Interviewer: The target is a peptide maturation system acyl carrier-related protein from Clostridium, possibly just one domain of it: MEAILEKTLDKQQVLDKLSEVIERRFNFSVKEISPSWENELILGSKFGFTPRELIYLFFEVQKEFNLRIPQEHILDGSFKTLAGIADSILQVYESEN

The starting nanobody is: QVQLQESGGGLVQAGGSLRLSCAASGRTFSIEIMGWFRQAPGKEREFVATILRDDDYTYYTDSVKGRFTISRDNAKNTVYLQMNSLKPDDTAVYYCAATSSPGFGFTSEDFYDYWGQGTQVTVSS

Folding the sequences together gives this model.
Amino acid sequence: MEAILEKTLDKQQVLDKLSEVIERRFNFSVKEISPSWENELILGSKFGFTPRELIYLFFEVQKEFNLRIPQEHILDGSFKTLAGIADSILQVYESEN
Amino acid sequence: QVQLQESGGGLVQAGGSLRLSCAASGRTFSIEIMGWFRQAPGKEREFVATILRDDDYTYYTDSVKGRFTISRDNAKNTVYLQMNSLKPDDTAVYYCAATSSPGFGFTSEDFYDYWGQGTQVTVSS
């Protein structure tokens, strides 16, 4: 089962799922903040998440995608934008098959 | 002003178990994140596990996942680290850490404001 999803999952599908999770869990319509919402800084003024909301988002991502995000993604700052989160998800998903 | 005190360290044979405790005192209601770090001889202090105050969200370094469990008792202001299936590589001084500033840097020791004095865990083969 796990290997098949790699062939059908792309970055836009991940981004769409992320926006849905954020709307449902945090009651926040992320696609409305900017034409380039995926590249807005999550802690920036337009996105407006607090550090608490960002850390809770990290745990929600792990739950929603059934993944464990490695420490290096936390330490190198991949979770600054939704595009970065999507890249982390794709990278981890491929490595786990 | 938060003070942290670890306990429960000791000598144990490989395959055994220990439970570490970290009691917090002072202005503890503001603590958002608590965690455990460890430092083996000649190595840098490394992240082990963290727990958020709400929703019991936990995170572990790869080498302890499935063997260690972090938990908390808010009534006692105490965090625990249950360590099972211990290996000689787990030998280290274990430190409890806490911060009131939640954020994404929770695996970095620079993120934590308060530290205990450490408790020695020694796993013999």

Designer: All structures and binding effects here are evaluated by computer, and none is measured.

Interviewer: Estimate whether Y59R, numbered sequentially along the nanobody, improves, impairs or maintains binding.

Designer: It likely impairs it. The edit replaces an aromatic ring in the binder's CDR2 with a flexible, positively charged side chain. Neither the starting design nor this mutant has a reliable position on the target, so contacts can't tell us why. The starting design remains the template, meaning the best so far and the base for each new edit.

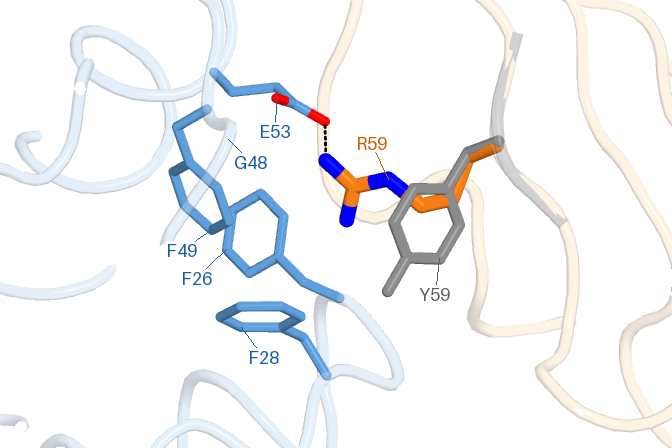
Y59R near target F26, F28, F49 and E53, with the old binder laid onto the new pose, the old side chain gray, the new one orange and target residues blue. Each close-up shows one of several predicted models, with close polar atoms joined by dashes; only those that persist from model to model count as bonds in the text.

Interviewer: Suppose Y57L were present. Would the nanobody become a poorer binder?

Designer: Yes, a poorer one, by prediction. Leucine keeps this CDR2 position hydrophobic but gives up tyrosine's flat ring and hydroxyl. The docking is uncertain before and after, so I can't tie the loss to a contact.

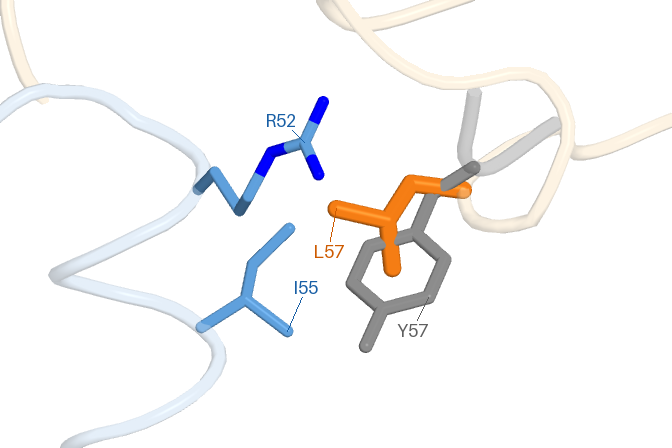
Y57L with target R52 and I55, the old binder laid onto the new pose.

Interviewer: Might you tell me if Y57D makes it a weaker binder?

Designer: Yes, it is predicted to be weaker. Aspartate is short and negatively charged, and costly to bury without a partner. Whether that happens here is unclear, since the mutant finds no dependable fit.

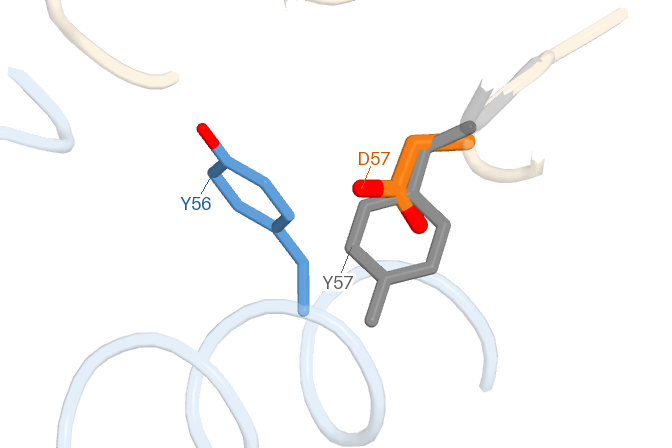
Y57D with target Y56, the old binder laid onto the new pose.

Interviewer: How does binding shift, if at all, with Y57H?

Designer: The prediction shifts downward. Histidine retains an aromatic ring, though a smaller and more polar one. The binder's placement stays unresolved, and having a ring at position 57 doesn't seem sufficient to match tyrosine.

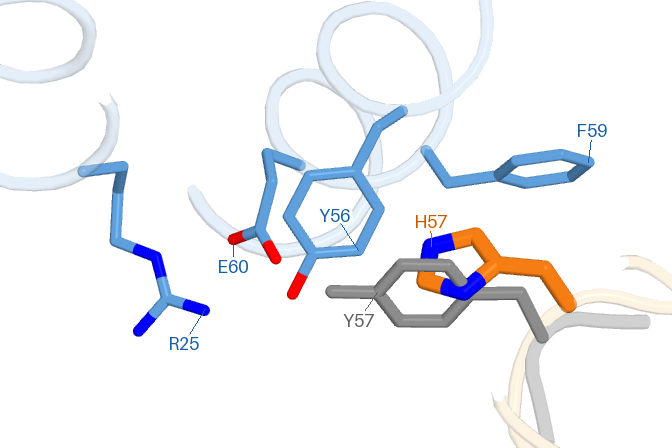
Y57H with target R25, Y56, F59 and E60.

Interviewer: What is your estimate for F104Y?

Designer: It likely impairs binding. This edit adds just a hydroxyl to a ring in the binder's CDR3. A hydroxyl can be a liability in oily surroundings, but with no trustworthy complex for either version, that is only a guess.

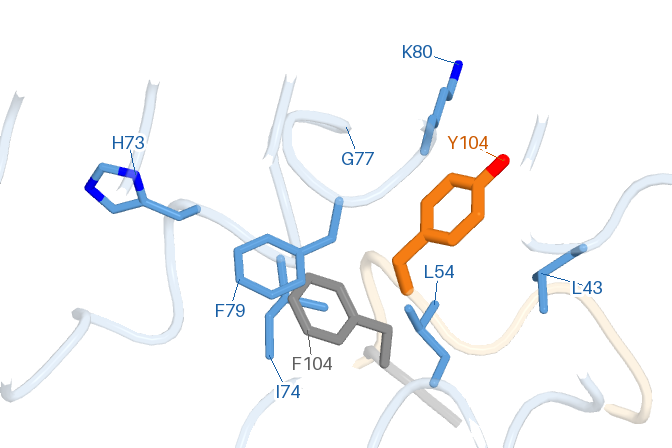
F104Y with target L43, L54, I74 and F79.

Interviewer: Suppose the binder carried L52Q. Would it be poorer?

Designer: Yes, it is expected to be poorer. Glutamine puts a polar amide where CDR2 has a branched hydrocarbon. Losing hydrophobic surface could matter, though there are no reliable contacts to check that against.

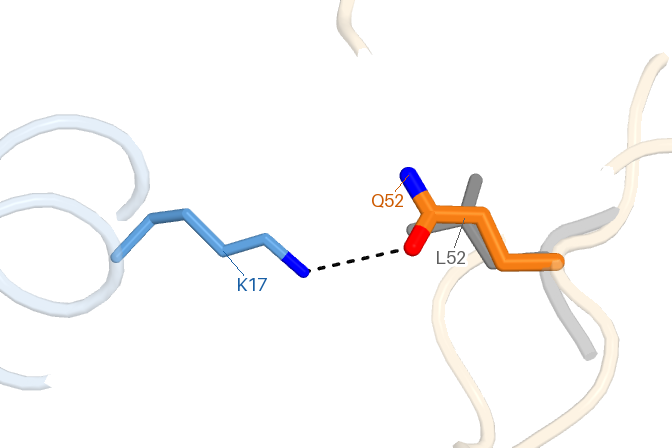
L52Q with target K17, the old binder laid onto the new pose.

Interviewer: I wonder whether Y57P weakens binding.

Designer: Yes, the computed binding is weaker. Proline takes away the aromatic side chain, restricts the backbone and removes its amide hydrogen. Any of those could unsettle CDR2, and the uncertain docking can't distinguish them.

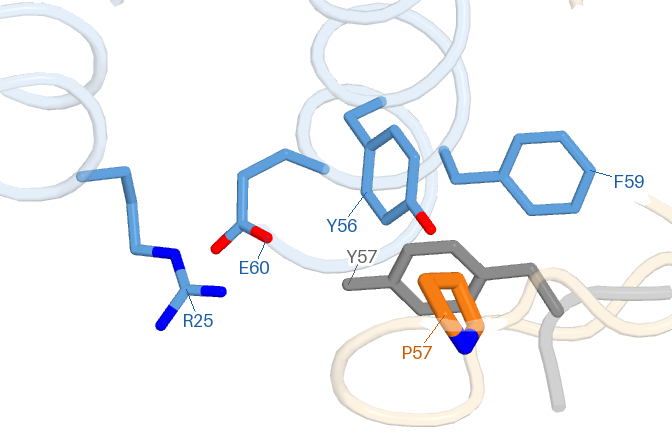
Y57P with target R25, Y56, F59 and E60.

Interviewer: Could you tell me which way binding moves, if at all, with L52P?

Designer: It moves downward in the prediction, again without a clear binding arrangement. Proline and glutamine are very different, yet both fall short at the binder's position 52. They may both be missing leucine's hydrophobic reach.

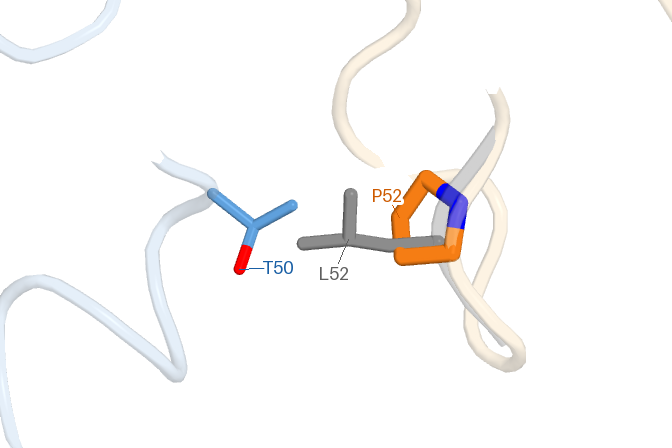
L52P with target T50, the old binder laid onto the new pose.

Interviewer: Estimate whether Y57F helps, hurts or changes nothing.

Designer: It likely hurts. Phenylalanine keeps the ring and drops only the hydroxyl, which suggests that the hydroxyl contributes something. I can't name a partner for it while the binder's location is so doubtful.

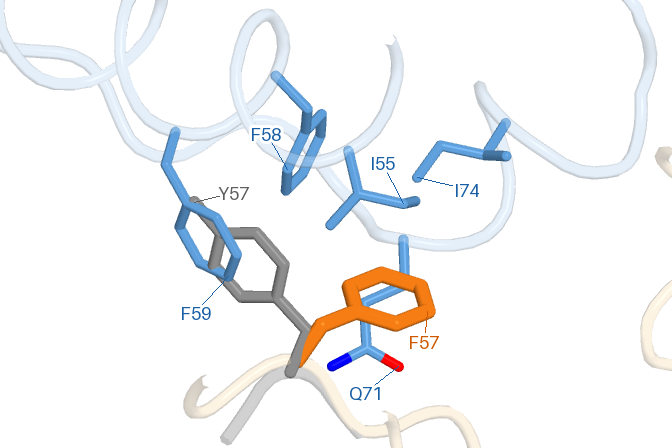
Y57F with target I55, F58, F59, Q71 and I74, the old binder laid onto the new pose.

Interviewer: And if Y57W were present, would it be a poorer binder?

Designer: Yes, a poorer one is predicted. Tryptophan offers a larger ring system but brings no convincing fit. Every replacement so far for the binder's Y57 trails tyrosine, though these are all comparisons between uncertain complexes. The template is still the starting design.

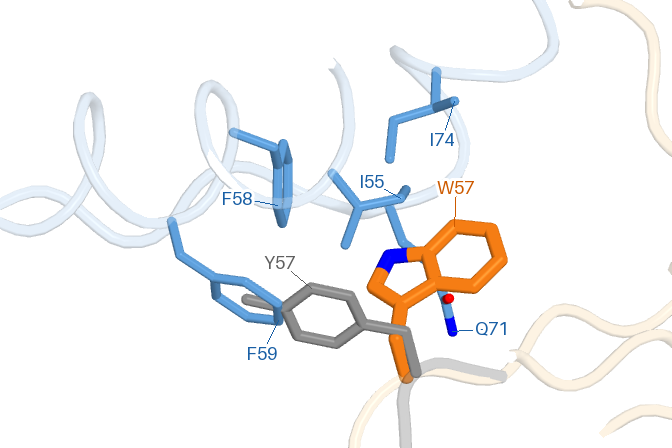
Y57W with target I55, F58, F59, Q71 and I74, the old binder laid onto the new pose.

Interviewer: Would you say T58F makes it a weaker binder?

Designer: Not weaker; it is predicted to be stronger, and the nanobody now takes up a credible position on the target. A small polar residue in CDR2 becomes a large aromatic one. Yet the binder's new F58 only grazes target F59, which hardly explains the gain. It may instead help arrange the neighboring binder residues. T58F goes into the template.

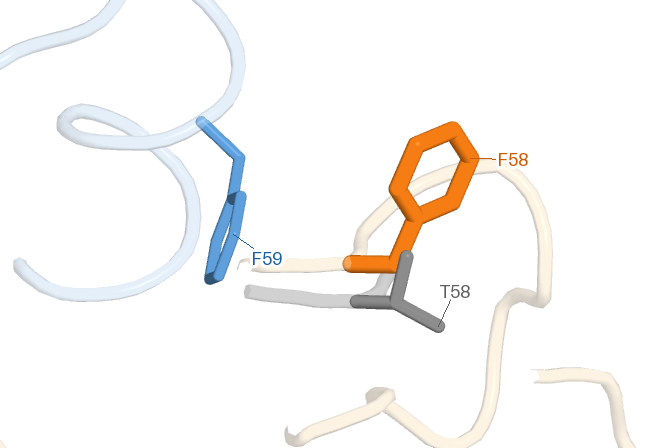
T58F with target F59.

Interviewer: How does binding shift with F58W at that same binder position?

Designer: It doesn't shift appreciably in the prediction. Tryptophan brushes target F59 as lightly as phenylalanine does. Either aromatic seems to serve, and the extra bulk finds nothing more to hold. The template keeps phenylalanine.

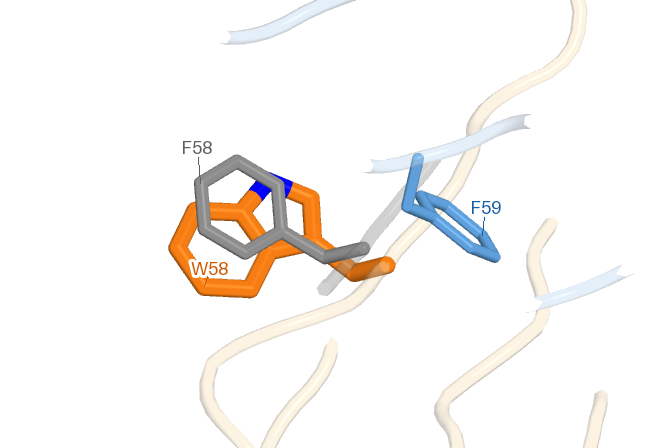
F58W with target F59.

Interviewer: Estimate what Y59S does to binding.

Designer: It likely impairs it severely. In the template, the binder's Y59 nestles against target F58, F59, Q62, R68, Q71 and I74. It also hydrogen-bonds to target R68 and to the backbone of I69 and Q71. With serine, the complex loses its defined arrangement. Serine has a hydroxyl too, but presumably can neither reach as far nor cover the hydrophobic surface that the ring does.

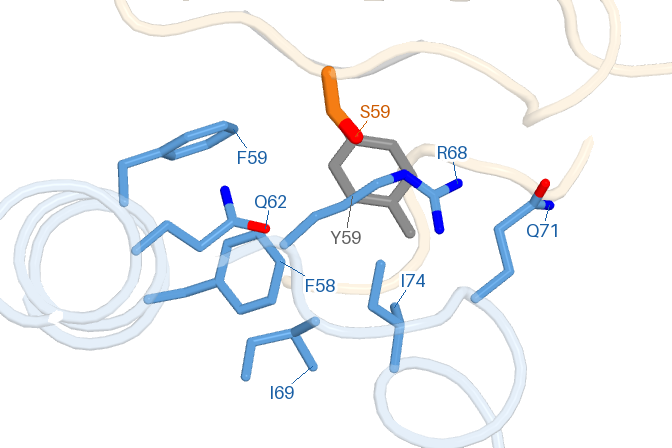
Y59S laid onto the template's pose, with target F58, F59, Q62, R68, I69, Q71 and I74.

Interviewer: Suppose F104L were present. Would this be a poorer binder?

Designer: No, a better one, as modelled. The binder's F104 sits against target L54, F58, I74 and F79, a hydrophobic patch formed by helices and a loop. Leucine keeps L54, F58 and F79 and trades I74 for I55, while the binder's F106 also loses touch with target I74. The gain therefore seems to come from fit, with a smaller, branched side chain settling in more comfortably than a rigid ring. The template now carries T58F+F104L.

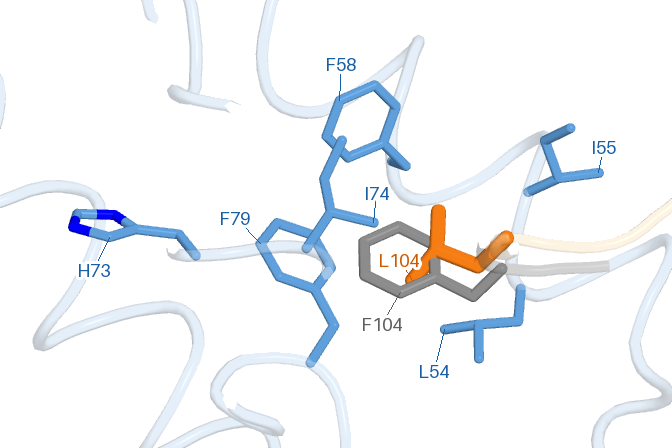
F104L with target L54, I55, F58, I74 and F79.

Interviewer: Might P102I make it a weaker binder?

Designer: Not weaker, just about equivalent in the prediction. The binder's P102, in CDR3, rests against target R52. Isoleucine keeps that contact and reaches target I55 as well. Perhaps the added packing is offset by losing proline's rigidity, but the contacts alone don't say. Proline stays in the template.

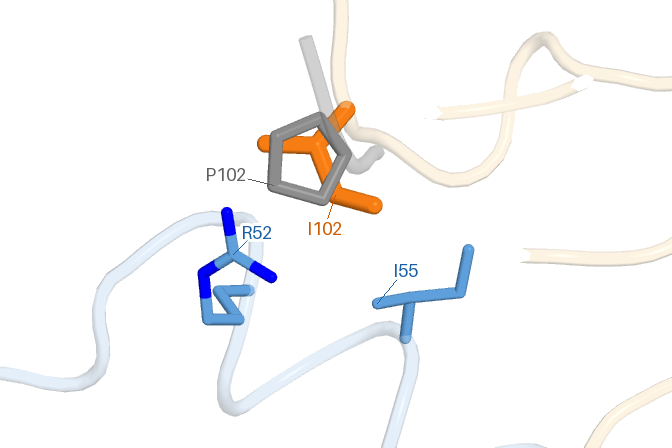
P102I with target R52 and I55.

Interviewer: Can you tell me how binding shifts, if at all, with S108L?

Designer: The predicted binding drops sharply. The binder's S108 has no consistent contact with the target, yet with leucine there the nanobody no longer docks reliably, so direct contacts don't explain it. A small polar residue may help CDR3 hold its shape, or leucine may crowd its neighbors. The template is unchanged.

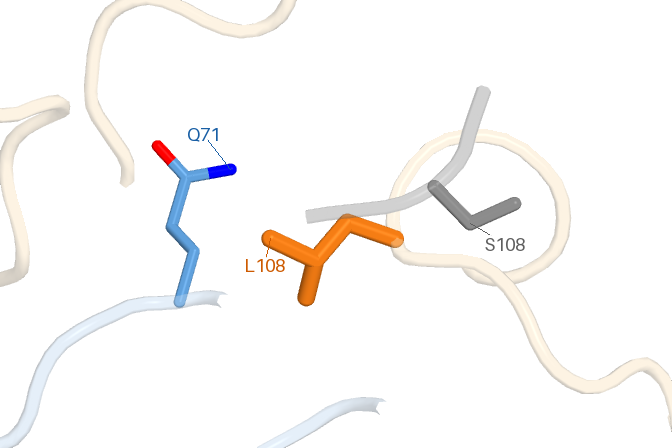
S108L laid onto the template's pose, with target Q71.

Interviewer: Does L104Y improve, impair or maintain binding, in your estimate?

Designer: It likely impairs it greatly. The binder's L104 lies among target L54, I55, F58 and F79, and with tyrosine the placement becomes uncertain. Tyrosine also trails phenylalanine in the starting design, and phenylalanine trails leucine. I infer that this patch is a little tight for a ring and even less welcoming to a polar tip. We keep leucine.

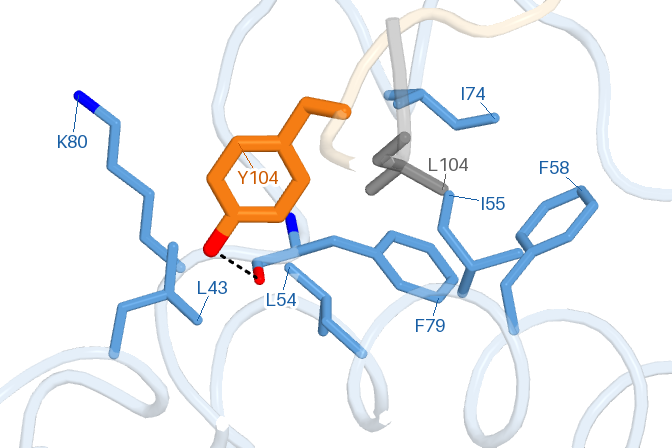
L104Y with target L54, I55, F58, I74 and F79.

Interviewer: Suppose we had T107V. Would the binder be poorer?

Designer: No, it is predicted to be better. The binder's T107, in CDR3, leans only on target Q71. Valine has nearly the same shape, with a methyl replacing the hydroxyl, and it contacts I74 and L75 along with Q71. The neighboring binder F106 also regains target I74. A fully nonpolar side chain probably lets this part of the loop sit closer to the oily face of that helix. T107V joins the template.

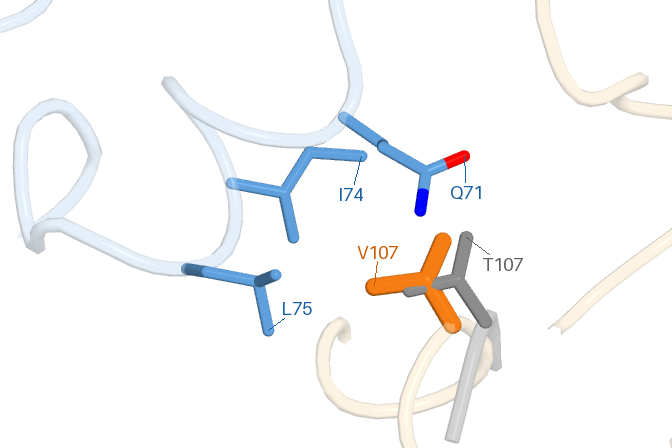
T107V with target Q71, I74 and L75.

Interviewer: I was wondering whether Y59E makes it a weaker binder.

Designer: Yes, far weaker in the prediction. Glutamate forms a salt bridge with target R68, but tyrosine's packing against target F58, F59, Q71 and I74 disappears, as do its hydrogen bonds to the target backbone. Elsewhere, binder T61 loses its hydrogen bond to target Q71, binder V107 comes away from target I74, and binder K65 ends up close to the like-charged target R68. The salt bridge apparently can't replace a residue that both fills the site and ties into its backbone.

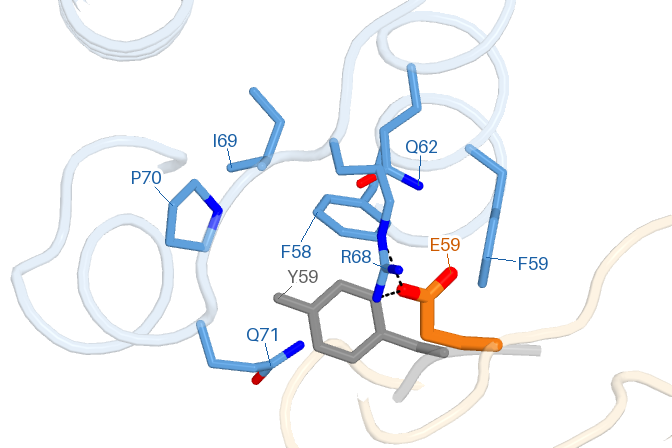
Y59E with target F58, F59, Q62, R68, I69 and Q71.

Interviewer: Which design comes out best overall?

Designer: The one with T58F+F104L+T107V. Its predicted binding is far better than the starting design's, although confidence in the modelled interface is only moderate. Its sequence is: QVQLQESGGGLVQAGGSLRLSCAASGRTFSIEIMGWFRQAPGKEREFVATILRDDDYFYYTDSVKGRFTISRDNAKNTVYLQMNSLKPDDTAVYYCAATSSPGLGFVSEDFYDYWGQGTQVTVSS

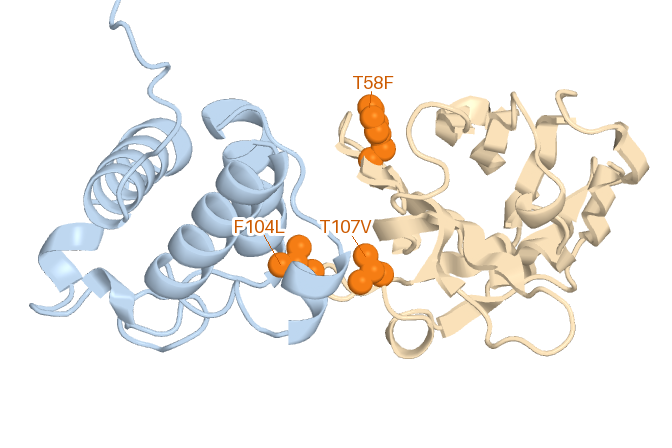
The whole final complex, with the target pale blue, the binder pale orange and the side chains that differ from the start as orange spheres.

Interviewer: What does this target want from a binder?

Designer: The predictions favor covering its hydrophobic helical surface with well-fitted side chains. In CDR3, that means leucine at 104, against target L54, F58, I74 and F79, and valine at 107, against target Q71, I74 and L75. Between them, binder F106 contacts target F58 and I74.

In CDR2, they favor tyrosine at 59, which combines ring packing with hydrogen bonds to target R68 and the nearby backbone. Position 58 does well with phenylalanine or tryptophan, despite making little contact. Binder L52 meets target I55 and F59, and binder Y57 meets target Y56 and F59. Both look worth keeping, though their replacements are judged only in poorly defined complexes.

Polar contacts complete the modelled interface. Binder E32 pairs with target R52, binder D62 pairs with target R68 despite lying near the like-charged E72, and binder T61 hydrogen-bonds to target Q71. No edit tests those directly.

The predictions argue against serine or a charged residue at binder position 59, tyrosine at 104 and leucine at 108, and they show no benefit from extra bulk at 58 or 102. They favor nonpolar side chains sized to the hydrophobic patch, with Y59 kept as the anchor beside it.